Student: The site has an arginine that sits on a helix and meets two loops of the starting nanobody. The target is a CHC2-type zinc finger domain-containing protein from Xanthomonadales.

Target: MKASLPMNTRQAVASMRGLYGKPRRLPEHWRDRLPDPDAYYRARIPSLGKAHGNGWAQGRCPFHDDGTASLSVNLAHGGWKCFAGCGGGDLVGFHVRVSGLPFTDAVRDLLGVRA

Starting nanobody: EVQLQASGGGLVQAGGSLRLSCAASGRTDSVYQMAWFRQAPGKEREFVTAIRRSDGSTSYTDSVKGRFTISRDNAKNTVYLEMNSLKPEDTAVYYCATTSIVTEKILTNDREYEYWGQGTQVTVSS

This is the structural model for those sequences.
């Protein structure tokens, strides 16, 4: 759950009090520094099969008890979807789900910064 | 690419307590579950407990339930094993291990764990 002050309001309050730092920024061009999706997904989902010509591979979804290979991942761009309804997104979204980290921290975790 | 450092072992009297630590470093994005295994002299390595990174779910082998507690410090990539009411039968080298395999189950087979620490000796005297 997010604490619900708008970011502009919180930044103004923090400036006046000196108590809050600025929101942490991700490195420039961080998307180019994400892990290779093929290496990322195959290390984590051993059931993935061979990719088809458009880069999509199928495997068992790790987010439910999946006996039918309901997960599809793209090993080129990192998109994923569970066709049993568990969700979908990009590689960072998958990592948010498996790490339990907020978005910015999940990106930092993937990049290996602020270890 | 994940380095694990286990510490906190030692000699303790039966009924006593110890706290083990396992710190992960390196490519910690690869850590999905962290577990403790133990190996007593002349025995096979056995699962003790594990904790899943995403939601903190845990599992324990039956012989330690109610006596051992695993916990995780999110900020430090560190897991702890609190061991209470120790028995001579708990004497073993305790190993921490991690796996990147993402699954809805808590993994208890040592073959599913990819990175291993060197272990720390726990000795419980009568």
């Amino acid at each position: 759950m997010k604490a619900s002050l708008p970011m502009n309001t919180r930044q103004a309050v923090a400036s006046m009090r000196g108590l809050y730092g600025k929101p942490r920024r991700l490195p420039e061009h961080w998307r180019d520094r994400l892990p290779d999706p093929d290496a990322y997904y195959r290390a984590r989902i051993p059931s993935l099969g061979k990719a088809h010509g458009n880069g999509w591979a199928q495997g068992r979804c790790p987010f439910h008890d999946d006996g039918t290979a309901s997960l599809s991942v793209n090993l080129a761009h990192g998109g994923w979807k569970c066709f049993a309804g568990c969700g979908g997104g990009d590689l960072v979204g998958f990592h948010v789900r498996v790490s339990g980290l907020p978005f910015t921290d999940a990106v930092r975790d993937l990049l290996g910064v602020r270890a | 690419e994940v380095q694990l450092q286990a510490s906190g072992g030692g000699l303790v009297q039966a009924g006593g307590s110890l706290r083990l630590s396992c710190a992960a470093s390196g490519r910690t994005d690869s850590v999905y579950q962290m577990a403790w295994f133990r190996q007593a002299p002349g025995k096979e390595r056995e699962f003790v407990t594990a904790i899943r990174r995403s939601d903190g779910s845990t599992s324990y082998t039956d012989s330690v339930k109610g006596r051992f507690t695993i916990s995780r410090d999110n900020a430090k990539n560190t897991v702890y094993l609190e061991m209470n009411s120790l028995k001579p039968e708990d004497t073993a080298v305790y190993y921490c291990a991690t796996t990147s395999i993402v699954t809805e189950k808590i993994l208890t087979n040592d073959r599913e764990y990819e990175y291993w620490g060197q272990g720390t000796q726990v000795t419980v005297s009568s």

Tutor: That is target R44, numbering each chain sequentially rather than by an antibody scheme. All structures and outcomes here are computed, not measured. Each design is compared with the parent, the best so far.

Student: What about Y32L in CDR1, where the tyrosine rests on target V98?

Tutor: It ranks better and becomes the parent. Leucine keeps V98 and also touches target R44, probably fitting well between the valine and the arginine's hydrocarbon stem.

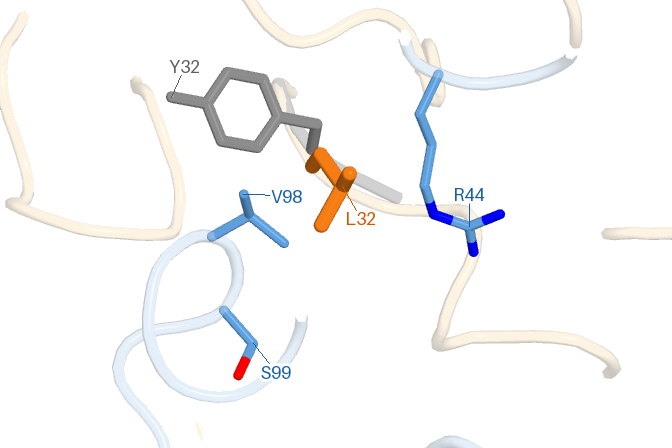
Y32L near target R44, V98 and S99, with the old side chain gray, the new orange and the target blue. Only one of the repeated predictions is pictured each time, with dashes for its possible hydrogen bonds; the text goes by what most predictions agree on, which may be fewer bonds.

Student: And R27Q/R53H? R27 in CDR1 hydrogen-bonds to the backbone of target L110, while R53 in CDR2 touches target S99 and forms a salt bridge with target D109.

Tutor: Predicted affinity is far lower. The pose shifts, and neither new residue holds a contact. Losing the arginines' reach and charge may be responsible, but their effects can't be separated.

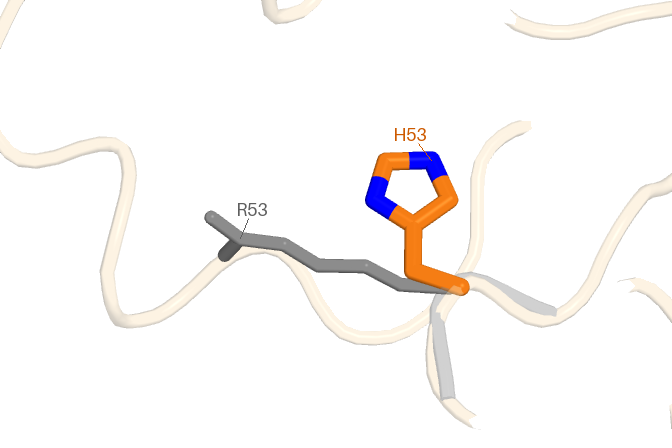
R53H, with the old binder overlaid on the new pose and no target residue near enough to draw.

Student: What does D29L do? This CDR1 aspartate has a salt bridge and a backbone hydrogen bond with target R44, and lies against target D109 and L110.

Tutor: It ranks far worse, with no reliable pose. Leucine cannot pair with arginine's charge, a plausible cause.

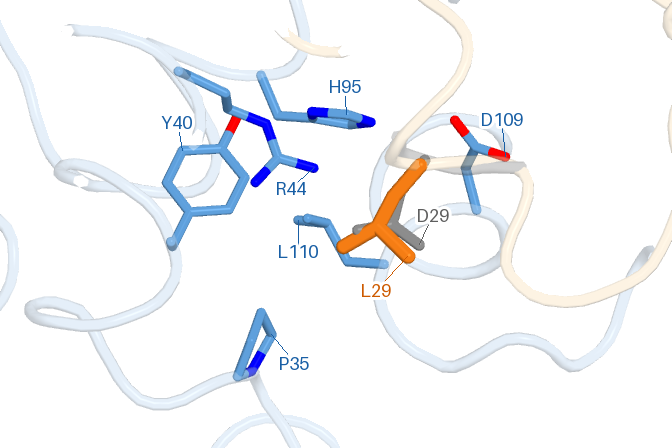
D29L overlaid on the parent's pose, near target R44, D109 and L110.

Student: How about L32K/S54L? L32 touches target R44 and V98, and S54 in CDR2 also meets V98.

Tutor: Predicted binding is greatly reduced, and the binder's placement is uncertain. Lysine might repel R44, or leucine might crowd V98.

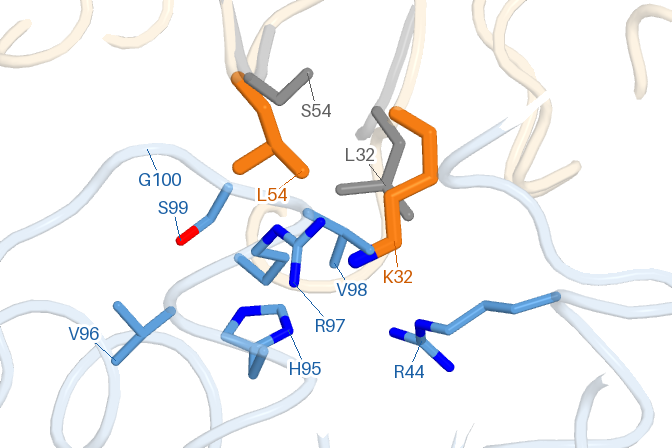
L32K/S54L overlaid on the parent's pose, near target R44, V98 and S99.

Student: And V102W in CDR3? The valine nestles among target R44, P62 and V98, with a backbone-to-backbone hydrogen bond to R44.

Tutor: This is expected to be a much weaker binder. No dependable pose emerges, suggesting that tryptophan is too bulky for that space.

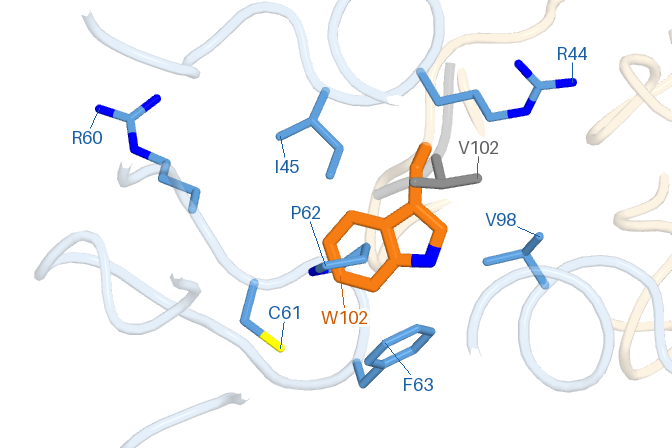
V102W overlaid on the parent's pose, near target R44, P62 and V98.

Student: What about E104I in CDR3? The glutamate lies against target H64 and D65, and its backbone hydrogen-bonds to that of target P62.

Tutor: It is expected to enhance affinity and joins Y32L in the parent. Isoleucine keeps those contacts while removing a negative charge beside D65, which probably relieves repulsion.

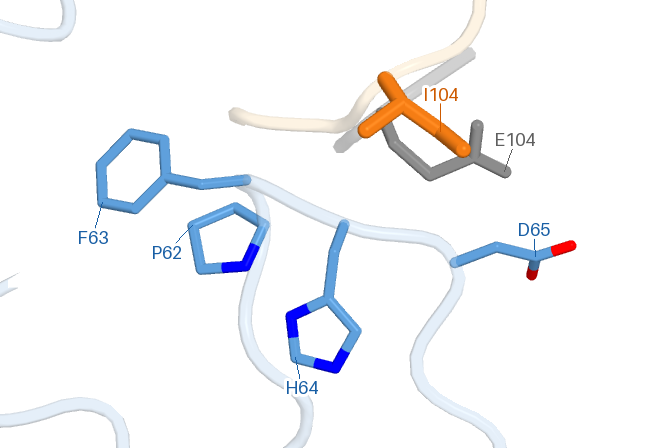
E104I beside target P62, H64 and D65.

Student: How does D29L fare on this parent, where the aspartate still pairs with target R44?

Tutor: Predicted affinity is lower. This time leucine visibly keeps the backbone bond and the contacts with target D109 and L110, so the missing salt bridge is the likely cost.

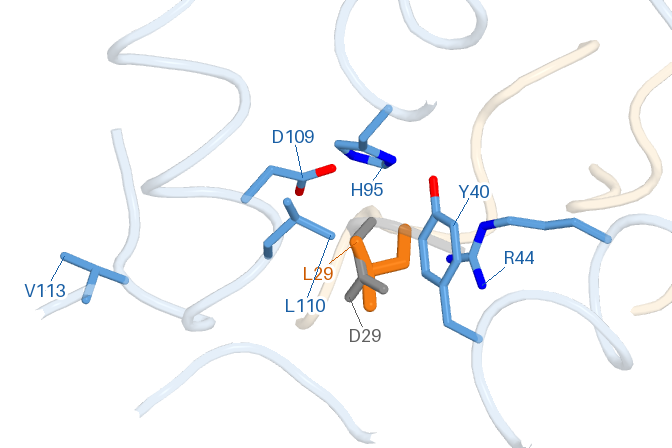
D29L near target R44, D109 and L110.

Student: And D29L/R111L, which replaces that same aspartate and a CDR3 arginine with no lasting target contact?

Tutor: It ranks far worse. L29 again lacks the salt bridge, though it now reaches target Y40, and binder L111 makes no steady contact. R111L seems to add a penalty that the contacts don't explain.

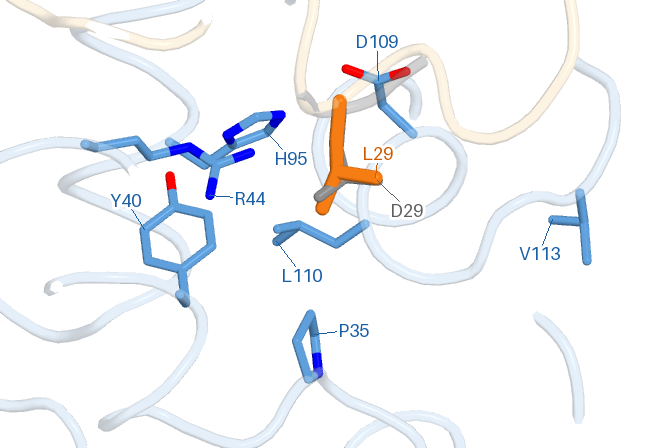
D29L in the double replacement, near target Y40, R44, D109 and L110.

Student: What happens with T28G in CDR1? The threonine hydrogen-bonds to target D109.

Tutor: It is expected to reduce affinity sharply. Glycine only grazes D109, although binder S100 gains a contact with target R44. The lost bond is one candidate, but glycine may also make the loop too flexible.

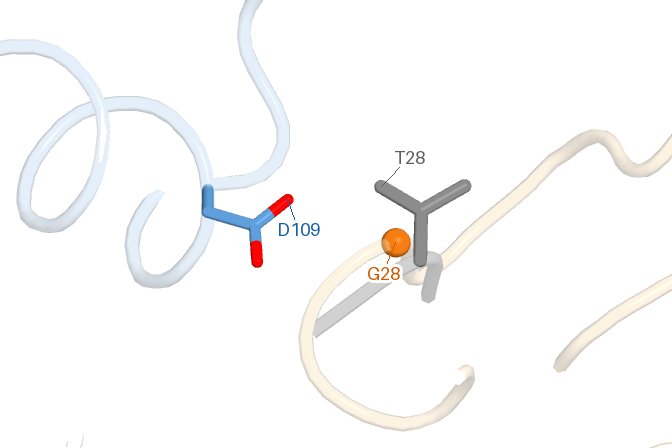
T28G beside target D109.

Student: And V102M/I104H? V102 sits among target R44, P62 and V98, and I104 against target H64 and D65.

Tutor: Predicted binding is reduced. Both backbone bonds survive and histidine adds a hydrogen bond to D65, but methionine no longer packs against R44. That loss may outweigh the new bond, though neither replacement is isolated.

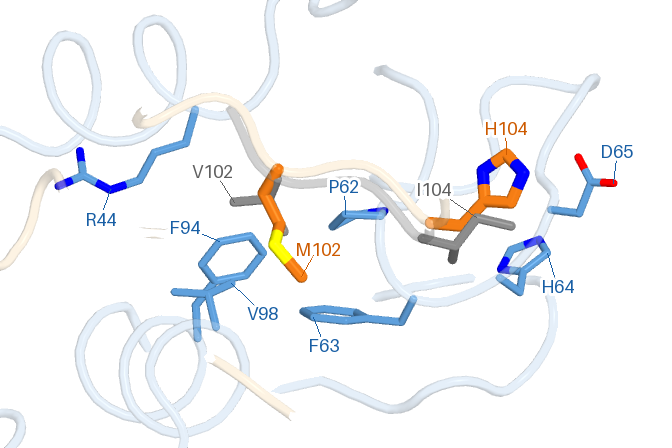
V102M/I104H near target R44, P62, H64, D65 and V98.

Student: What about G26N/I104V? G26 in CDR1 has no regular contact, while I104 bonds to target P62 through its backbone and touches target H64 and D65.

Tutor: Predicted binding is essentially unchanged, so the parent stays. N26 remains uninvolved, and V104 rests on target F63 and H64 without the P62 bond. A smaller nonpolar residue seems tolerable here.

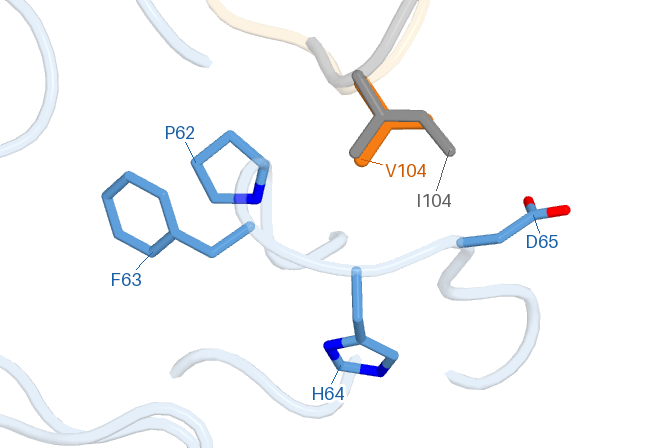
I104V beside target P62, F63, H64 and D65.

Student: And L32Y/T103I? L32 meets target R44 and V98, and T103 in CDR3 just brushes target P62.

Tutor: It ranks far worse and yields no trustworthy pose. Restoring tyrosine presumably gives up leucine's advantage, but the starting design has a pose with tyrosine, so T103I may contribute too.

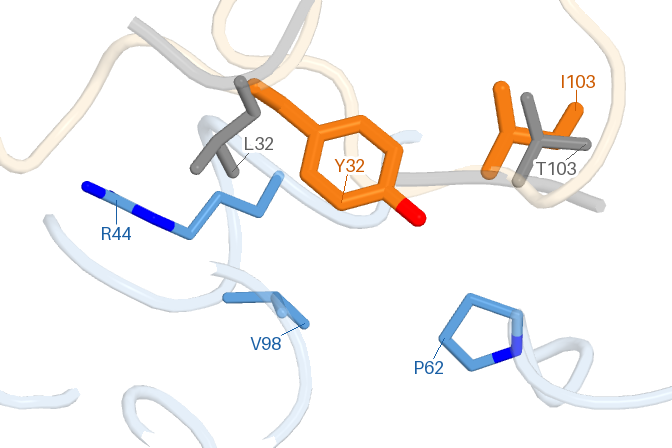
L32Y/T103I overlaid on the parent's pose, near target R44, P62 and V98.

Student: What does T28M do, replacing the threonine that bonds to target D109?

Tutor: It ranks about level, and the parent is kept. Methionine hardly reaches D109, and binder R53 loses touch with target S99. The hydrogen bond thus looks dispensable, making flexibility the likelier trouble with glycine.

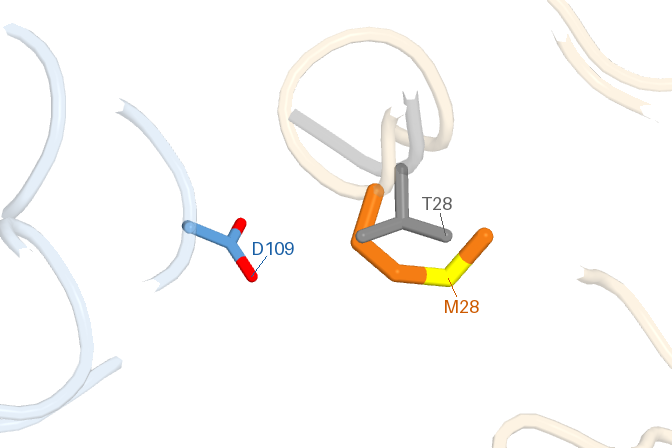
T28M beside target D109.

Student: How about S100P/E114Q in CDR3? S100 hydrogen-bonds to the backbone of target A43, which E114 only skims.

Tutor: Predicted affinity is higher, and both replacements enter the parent. Proline trades the bond for packing against A43, while Q114 has no steady contact. Proline may stiffen the loop, but removing the charge at 114 could also help.

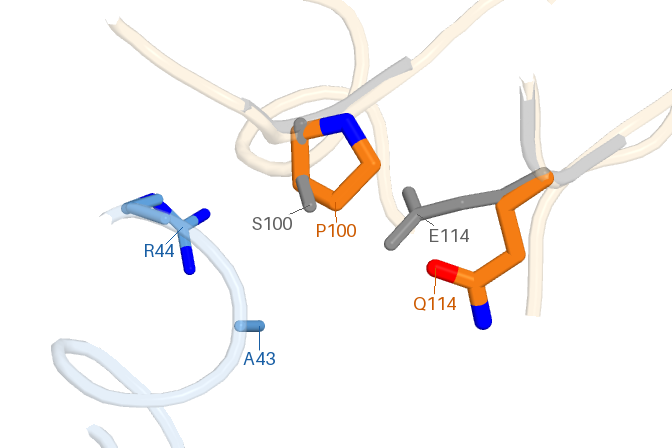
S100P/E114Q near target A43 and R44.

Student: And I101D? This CDR3 isoleucine leans on target P46.

Tutor: It is expected to be a far weaker binder. Aspartate still touches P46, and binder L32 gains target S99. A carboxylate probably gives up water there for little return from proline's nonpolar ring.

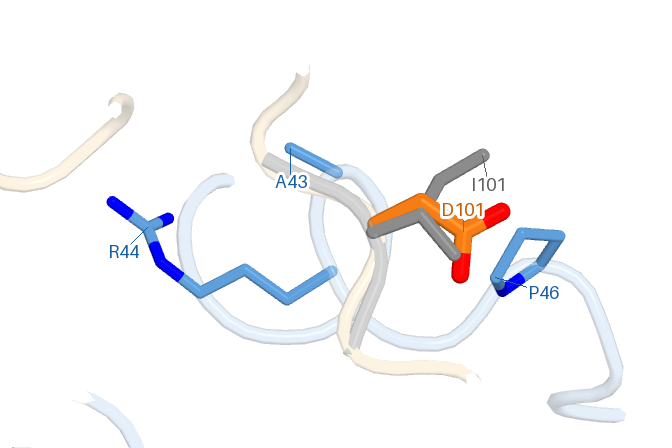
I101D near target A43, R44 and P46.

Student: What about L32E/P100Q? L32 lies against target R44 and V98, and P100 against target A43.

Tutor: Predicted binding is greatly reduced, with no convincing pose. Glutamate might pair with R44 in principle, but two nonpolar contact residues turn polar at once, and either could be to blame.

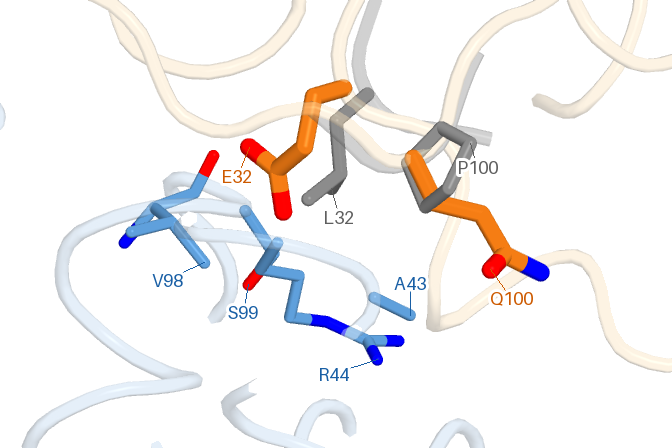
L32E/P100Q overlaid on the parent's pose, near target A43, R44 and V98.

Student: And R53T, replacing the arginine that touches target S99 and pairs with target D109?

Tutor: It ranks worse. Threonine, short and uncharged, holds neither contact. Binder S54 moves from target V98 to S99, binder L32 loses target R44, and binder I104 gains target F63. The salt bridge probably helps position the nanobody.

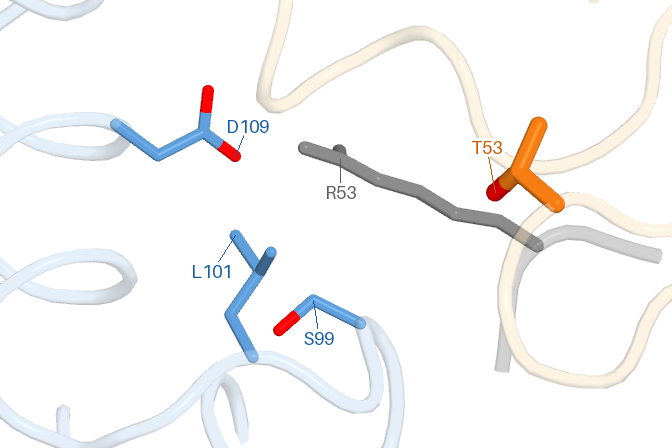
R53T near target S99, L101 and D109.

Student: Which design is best overall?

Tutor: Y32L/S100P/E104I/E114Q, which ranks far better than the start and has a confidently predicted interface.

Its sequence: EVQLQASGGGLVQAGGSLRLSCAASGRTDSVLQMAWFRQAPGKEREFVTAIRRSDGSTSYTDSVKGRFTISRDNAKNTVYLEMNSLKPEDTAVYYCATTPIVTIKILTNDREYQYWGQGTQVTVSS

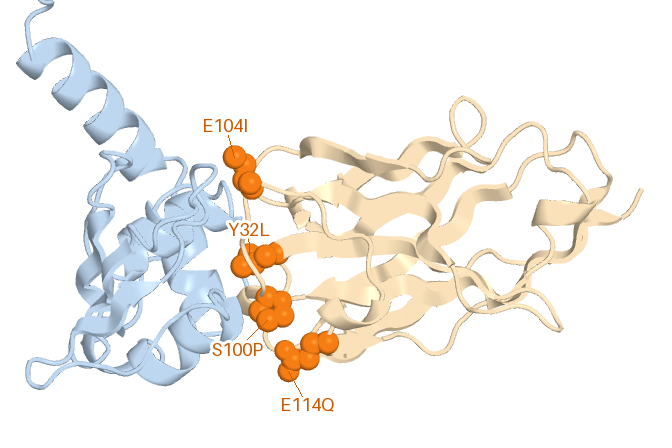
The final complex, with the target pale blue, the binder pale orange and side chains differing from the start as orange spheres.

Student: So what does this target want from a binder?

Tutor: The predictions favor two salt bridges, binder D29 to target R44 and binder R53 to target D109, alongside modest nonpolar side chains. Binder L32 and V102 cover target R44 and V98, binder I101 meets target P46, and isoleucine or perhaps valine at 104 suits target H64. Backbone bonds from binder 102 and 104 hold CDR3 against target R44 and P62. Proline at 100 is favored together with Q114, and binder R27 keeps its bond to target L110.

The predictions argue against losing either salt bridge, glycine at binder 28, tryptophan at 102, and acidic residues at 101 or 104. Charge at 32 also looks unfavorable, though it appears only in paired replacements.